The starting design is a 124-residue nanobody that sits against a mostly helical face of an invertase inhibitor, with CDR3 lying across the helices. None of the binders here has been made or tested, so structures and binding outcomes alike are predictions.

Target: MYIISFFVMFSFFLHSSSNATNIIPDTCKEISKDDPDVTYGFCLRALGSNPRNSESKTTLTTIDQLGSISFKLGISKAIATKSRIENLLKDPHTDPRNTRVLKLFLEQYLDALMDLEGGIKALRVKDYLEANNRATSATISALTCKDDRKAKKRIPGLYKENDDFFQLNSISISITNMLFERDHGKMTF

Starting design: QVQLQQSGGGLVQAGGSLRLSCAASGRTSYIKAMGWFRQAPGKEREFVGGIKWSGGSTTYADSVRGRFTISRDDAKATVYLQMNSLKPEDTAVYYCATAANPFLLNFQAQYNIWGQGTQVTVSS

Predicted structure:
């Protein structure tokens, strides 16, 4: 029903602009409802960590801006995690049993960075399906990294960073879906 | 890695029923959704229906709504396609697939791992 889809999109925009209210709590409620792999608490901390977004009373943030912010957060996480991996590979005290998994992580994070940079470009031209596909590819990179349970015991911090990276990209997937549905209506199959 | 094994299918008369199965093995804990697609000879692959892994909500193409039902076995990473009131136009190779994201399940590009396909033939 077009009218119902319009009311959902209109209601969402009213929440984002009414009473000068920060849209992050409501957006994170919807994200965590739609994807149980993203906790409400993680979403609040991730999206609220941007100083501009934490100024909720005096700053209005749109869902489009949250989409861009979420991709930038994913890129920043990937760059930091990549640097951590590179430092571990150079450190002569690193357990040599970790070399193979560290090289896998490095390969996957390079691929994910390219995907997320492509996703930001897709957002700029409002190609929300492409942006959604790019964030999905980044989640696949993160899932590929989870395979070695023995390495998780030896480098648990890296796996924690990877879990955070997975959740950030899942946030990007949810927001780009919201943007796609705004432009094309809900999928009613 | 995830692997999909399909079973079921075969020949049935119009009005009959079939159940297809799709069993996932390997690293199944990261499956976000599974979908069913079909491809008739000379046609493009088309969406049949999908199921979100969490909560189990389902979506169907209009051509099968009310006749086909997707369910899953939570203890096994297996989904089923129950096909009732089959018509000759349901004749196709049926594919299951997994998705790494729970959205836009009618888009084939959302699916990263595919089953081998199962022939369903519905005779007049």
């Amino acid at each position: 029903m077009y009218i119902i889809s319009f009311f959902v999109m209109f209601s969402f925009f009213l929440h984002s602009s009414s009473n000068a209210t920060n849209i992050i709590p409501d957006t994170c409620k919807e994200i965590s409802k739609d994807d149980p792999d993203v906790t409400y608490g993680f979403c609040l901390r991730a999206l609220g960590s941007n100083p501009r977004n934490s100024e909720s009373k005096t700053t209005l943030t749109t869902i489009d801006q949250l989409g861009s912010i979420s991709f930038k957060l994913g890129i920043s996480k990937a760059i930091a995690t990549k640097s951590r991996i590179e430092n571990l590979l150079k450190d002569p005290h690193t357990d040599p049993r970790n070399t193979r998994v560290l090289k896998l992580f490095l390969e996957q994070y390079l691929d994910a960075l390219m995907d997320l940079e492509g996703g930001i470009k897709a957002l700029r031209v409002k190609d929300y399906l492409e942006a959604n596909n790019r964030a999905t590819s980044a989640t696949i990179s993160a899932l590929t990294c989870k395979d070695d349970r023995k390495a998780k015991k030896r480098i648990p911090g890296l796996y924690k960073e990877n879990d955070d990276f997975f959740q950030l990209n899942s946030i990007s997937i949810s927001i780009t879906n919201m943007l796609f549905e705004r432009d094309h209506g809900k999928m009613t199959f | 890695q995830v692997q999909l094994q399909q079973s079921g299918g075969g020949l049935v008369q119009a009005g009959g029923s079939l159940r297809l199965s799709c069993a996932a093995s390997g690293r199944t804990s990261y499956i976000k959704a599974m979908g069913w697609f079909r491809q008739a000879p000379g046609k493009e692959r088309e969406f049949v229906g999908g199921i979100k892994w969490s909560g189990g909500s389902t979506t169907y193409a209009d051509s099968v709504r009310g006749r086909f039902t997707i369910s899953r076995d939570d203890a096994k990473a297996t989904v089923y396609l129950q096909m009732n009131s089959l018509k000759p136009e349901d004749t196709a190779v049926y594919y299951c697939a997994t998705a790494a994201n729970p959205f836009l399940l009618n888009f084939q590009a959302q699916y990263n791992i595919w089953g081998q396909g199962t022939q369903v033939t519905v005779s007049s």

Numbering runs sequentially along each chain. The binder's CDR1 reaches the target's D35, D37, L143 and D147, while CDR2 and some framework residues meet target P36 and F189. CDR3 covers the target helices bearing N132 to I140 and I173 to F180.

The first mutant swaps binder Y to F at position 30 and Q to E at position 110. Y30 rests against target L143 and K146, and Q110 hydrogen-bonds to target N132. This is predicted to be a far worse binder, and the start remains the running best. No reliable pose emerges, so I cannot tell whether the missing hydroxyl or the new charge is responsible.

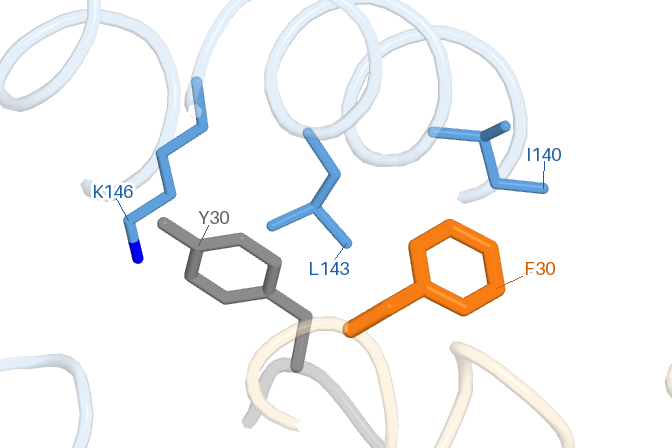
Y to F at position 30 near target I140, L143 and K146, with the old side chain gray, the new one orange and target residues blue. The close-ups each come from a single predicted structure, whose polar contacts are dashed; the description keeps to bonds found in a majority of the models.

Next come T to V at position 59, which touches target F189, and L to F at position 104, which lies against target N132, F180 and M187. Modelled binding holds about steady, and neither swap is kept. V59 retains its contact, and F104 reaches target L129 and N177 but leaves M187. Binder F107 loses target F180 and M187, so gains and losses may cancel.

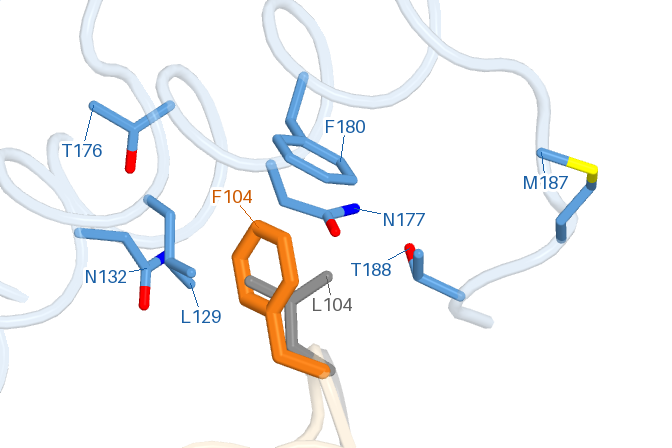
L to F at position 104 among target L129, N132, N177, F180 and M187.

Another mutant pairs Y to L at position 30, beside target L143 and K146, with T to I at position 59, on target F189. Predicted binding is essentially unaffected, so the start stays. L30 keeps only L143. I59 adds target M187, but binder Y60 loses its backbone hydrogen bond to F189, which looks like another even trade.

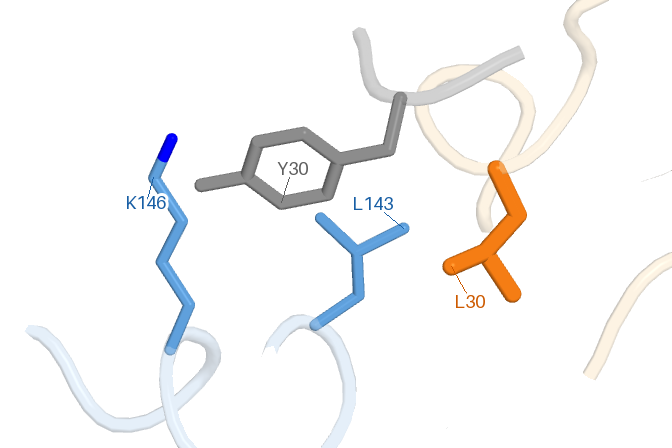
Y to L at position 30 beside target L143 and K146.

In CDR3, N to T at position 101 comes with P to L at position 102. N101 hydrogen-bonds to target N132 and T136 and leans on I173, while P102 just grazes target D34. The pair is predicted to bind worse than the running best and is dropped. The mutant cannot be placed with confidence, but the shorter, branched threonine may be unable to reach both of the amide's partners.

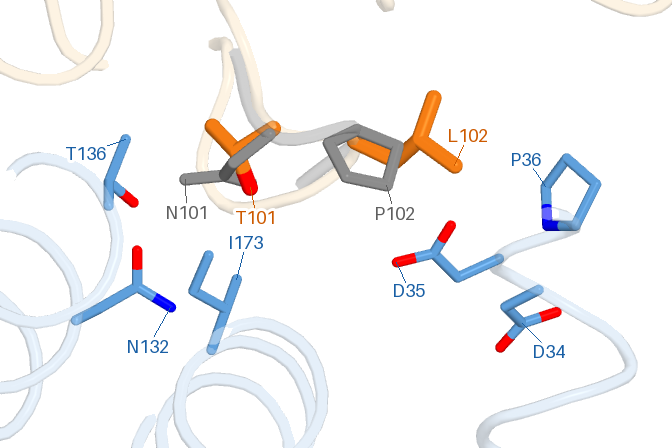
N to T at position 101 and P to L at position 102, with target D34, N132, T136 and I173.

Now take Y to R at position 30 with L to F at position 104, replacing the tyrosine on target L143 and K146 and the leucine on target N132, F180 and M187. This mutant is predicted to bind tighter and becomes the running best. R30 lies along target L143 and F166 and forms a salt bridge with D163. F104 adds target L129 to the leucine's contacts, and binder K32 gains a hydrogen bond to target S170. The new charge pair is a tempting explanation, since F104 appeared earlier in a neutral mutant, but neither swap is isolated.

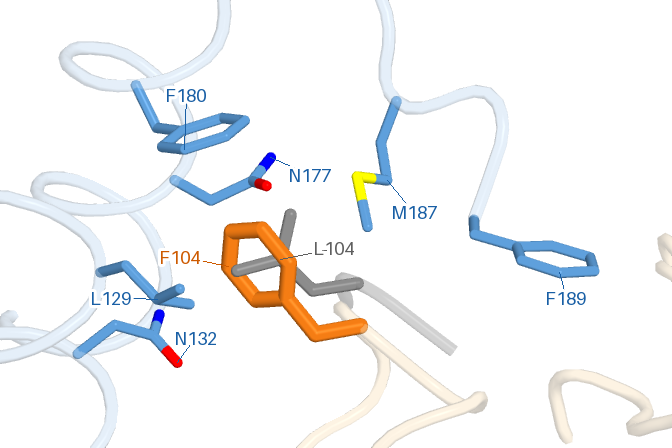
L to F at position 104 with target L129, N132, F180 and M187.

A single swap, N to Y at position 101, replaces the amide bonded to target N132 and T136. With tyrosine in place, computed binding falls sharply, and N101 stays. There is no dependable pose to inspect. Taken with the threonine mutant, this suggests a tight polar site suited to asparagine's size and hydrogen-bonding geometry.

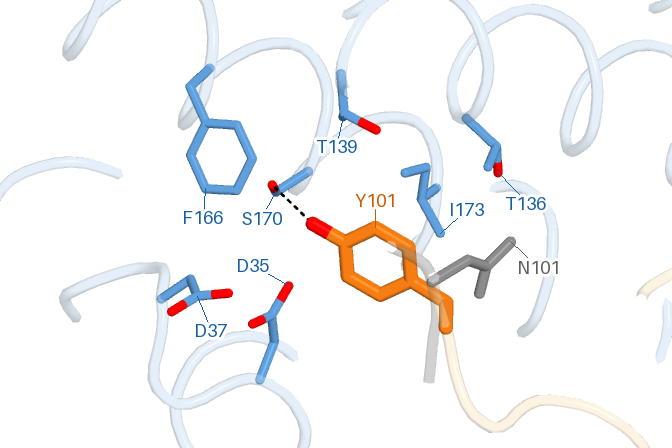
N to Y at position 101 near target T136, T139, F166, S170 and I173.

Two acids come next: P to D at position 102, which brushes target I173, and F to E at position 104, set among target L129, N132, F180 and M187. This is expected to be a much worse binder, and it is discarded. Without a credible pose, I can only infer that glutamate suits that greasy patch poorly, or that aspartate is repelled by the target's nearby D34 and D35.

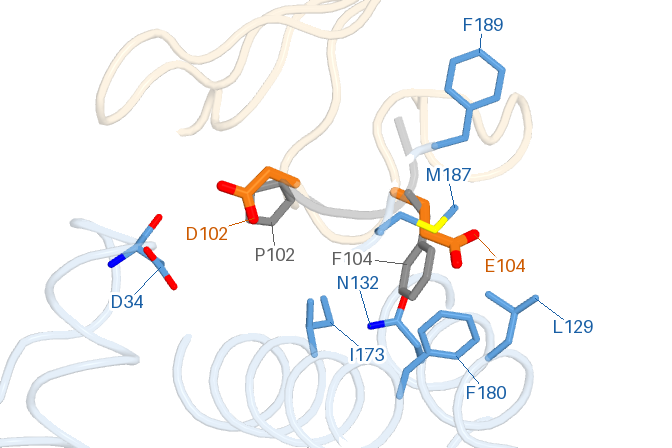
P to D at position 102 and F to E at position 104, laid onto the earlier design's pose, with target D34, L129, I173 and F180.

G to D at position 55, which has no lasting target contact, is combined with F to G at position 104, removing the ring from the same patch. Modelled binding drops, and the running best stands. D55 finds no partner, and G104 only skims target M187. Lost hydrophobic packing is the natural reading, although binder K32 also loses its salt bridge to target D37.

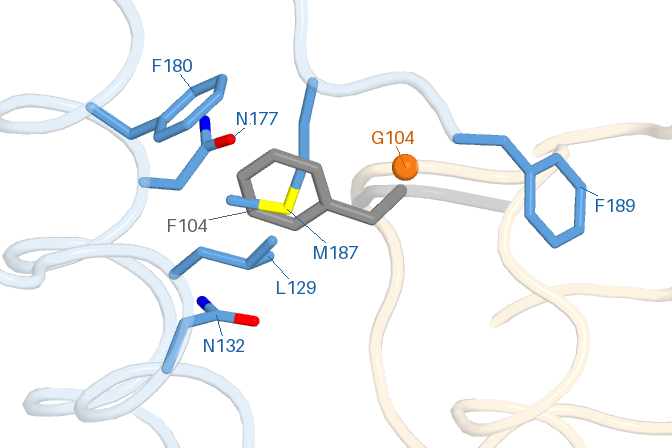
F to G at position 104 facing target L129, N132, F180 and M187.

The next mutant has F to Y at position 103, against target I173, S174 and N177, and F to N at position 107, on target L129. Predicted binding improves, and both swaps carry forward. Y103 keeps the ring's packing and adds hydrogen bonds to target D34 and S174, while N107 bonds to target N133. Each seems to satisfy polar groups that phenylalanine cannot, so either could account for the gain.

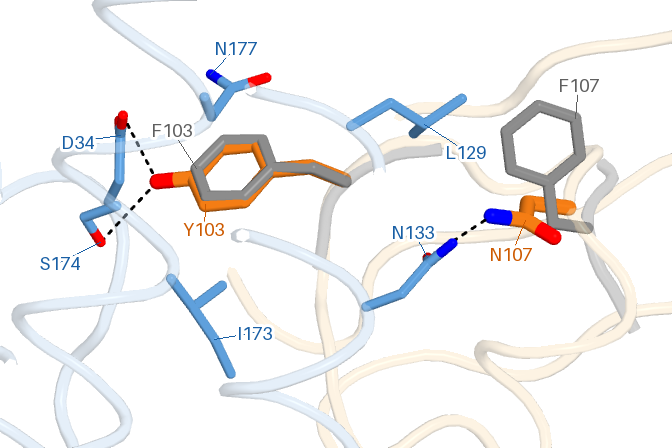
F to Y at position 103 and F to N at position 107, with target D34, L129, N133, I173 and S174.

K to R at position 32 arrives with S to N at position 54. K32 bridges target D35 and D37, bonds to S170 and touches F166, while S54 sits on target P36. The mutant is expected to bind far worse than the running best and is set aside. R32 touches P36 but keeps only the D37 bridge, N54 hardly meets P36, and binder Y103 loses its bond to target D34. The charge is unchanged, so perhaps the broad guanidinium cannot fit where lysine's compact tip does.

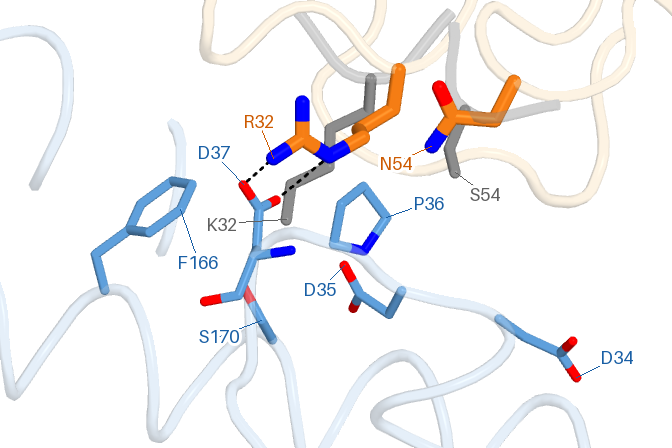
K to R at position 32 and S to N at position 54, with target D35, P36, D37, F166 and S170.

Two serines change next: S to D at position 29, at the fringe of target D37, and S to V at position 54, on target P36. This mutant is computed to bind more weakly, so both serines stay. The new residues make much the same contacts, though binder R27 no longer packs against target D147. The contacts explain little here, but an acid near D37 may be unwelcome.

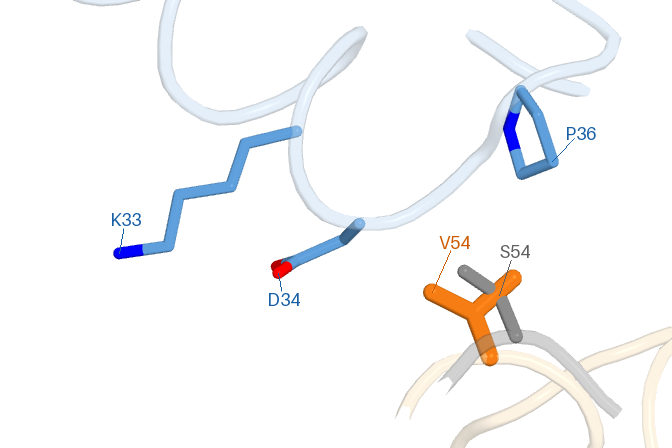
S to V at position 54 beside target K33, D34 and P36.

On its own, Y to L at position 103 replaces the ring that lies on target I173, S174 and N177 and bonds to D34 and S174. With leucine there, predicted binding falls steeply, and Y103 is retained. No convincing pose is found. Leucine offers neither a flat face nor a hydroxyl, so hydrophobicity alone is probably not enough.

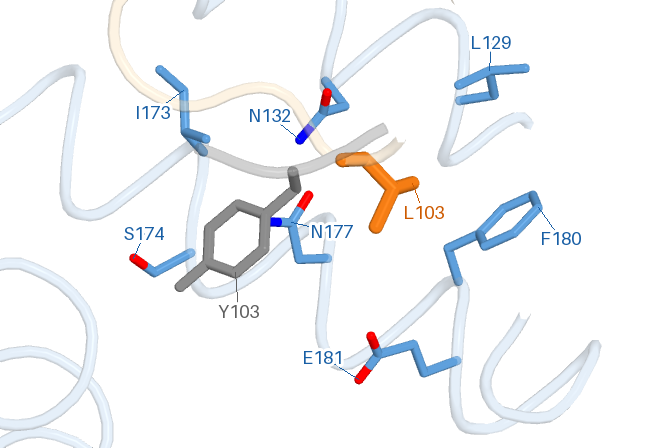
Y to L at position 103 with target I173, S174, N177 and F180.

P to L at position 102 now returns alone, replacing a proline in glancing contact with target I173. This is predicted to be a better binder, and it becomes the running best. L102 packs against target D34 and D35, and binder A100 settles onto target I140, although binder N101 loses some packing. Leucine presumably fills space beside the acids without adding charge. That points to T101 as the earlier pair's problem, though the background has since changed.

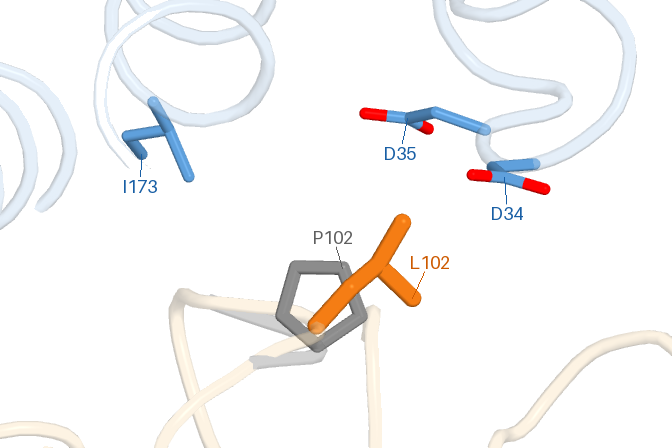
P to L at position 102 near target D34, D35 and I173.

K to R at position 52 and A to S at position 99 alter two residues with no consistent target contact. Modelled binding rises, and both are kept. R52 forms a salt bridge with target D34, plausibly through its longer reach. S99 still has no partner, but its neighbor A100 gains target T139, so an indirect contribution is possible.

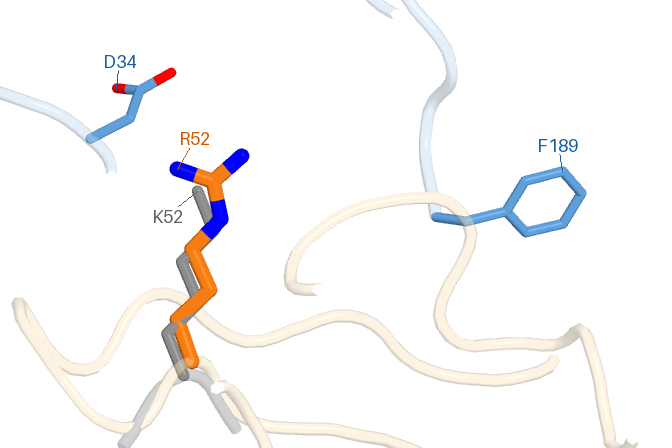
K to R at position 52 with target D34 and F189.

Then come N to Y at position 106, on target F189, and N to R at position 112, on target I140. Predicted binding suffers, and both asparagines stay. Y106 loses steady contact, and although R112 still meets I140, binder A100 comes off target T139 and I140. Binder R30 also ends up near the like-charged target K146. The larger side chains may be nudging the loops out of position.

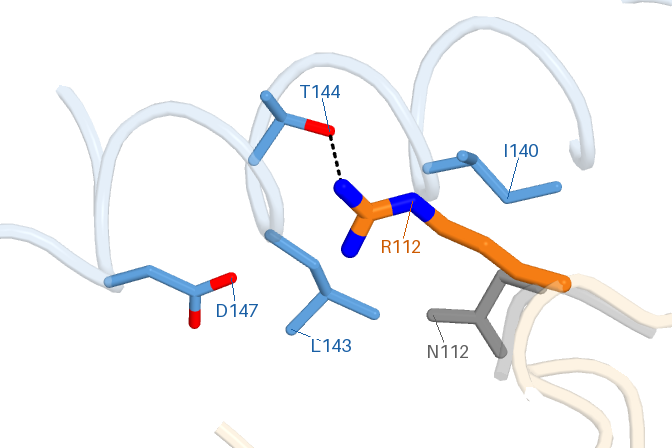
N to R at position 112 near target I140, L143, T144 and D147.

Y to H at position 103 is paired with N to L at position 112. The tyrosine spans target D34, I173, S174 and N177, and the asparagine touches target I140. Computed binding is far worse than that of the running best, and neither swap is kept. L112 preserves its contact, but H103 holds only N177, now with a hydrogen bond. I suspect the smaller ring cannot span the site.

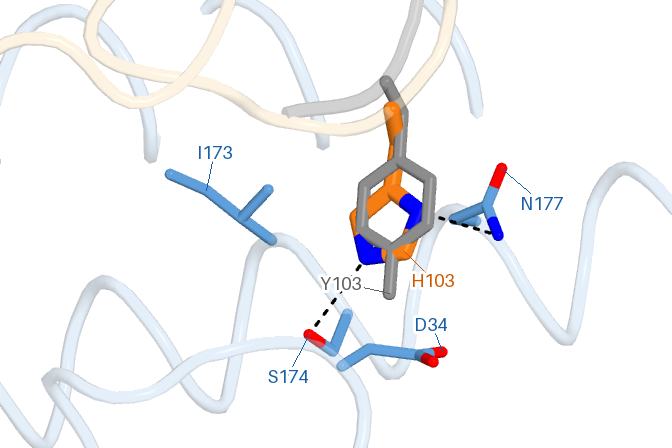
Y to H at position 103 with target D34, I173, S174 and N177.

The overall best carries R30, R52, S99, L102, Y103, F104 and N107. It is predicted to bind far better than the start, with a confidently modelled interface.

Final design: QVQLQQSGGGLVQAGGSLRLSCAASGRTSRIKAMGWFRQAPGKEREFVGGIRWSGGSTTYADSVRGRFTISRDDAKATVYLQMNSLKPEDTAVYYCATSANLYFLNNQAQYNIWGQGTQVTVSS

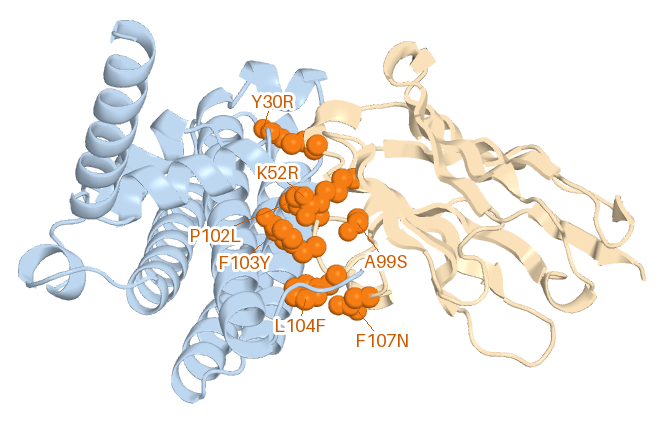
The whole final complex, target pale blue and binder pale orange, with side chains that differ from the start as orange spheres.

The predictions favor a binder that meets the target's acids with well-placed positive charges: binder R27 on target D147, R30 on D163, K32 between D35 and D37, and R52 on D34. In CDR3 they favor asparagine at 101 for target N132 and T136, leucine at 102 against D34 and D35, and tyrosine at 103 to pack and hydrogen-bond along the I173 helix. A large hydrophobic side chain at 104 suits the target's L129, F180 and M187 patch, and an amide at 107 suits its N133.

They disfavor a bulky ring at binder position 101 and smaller side chains at 103. Paired swaps also argue, less directly, against arginine at 32, glycine at 104, extra bulk at 106 and 112, and new acids facing this already acidic surface.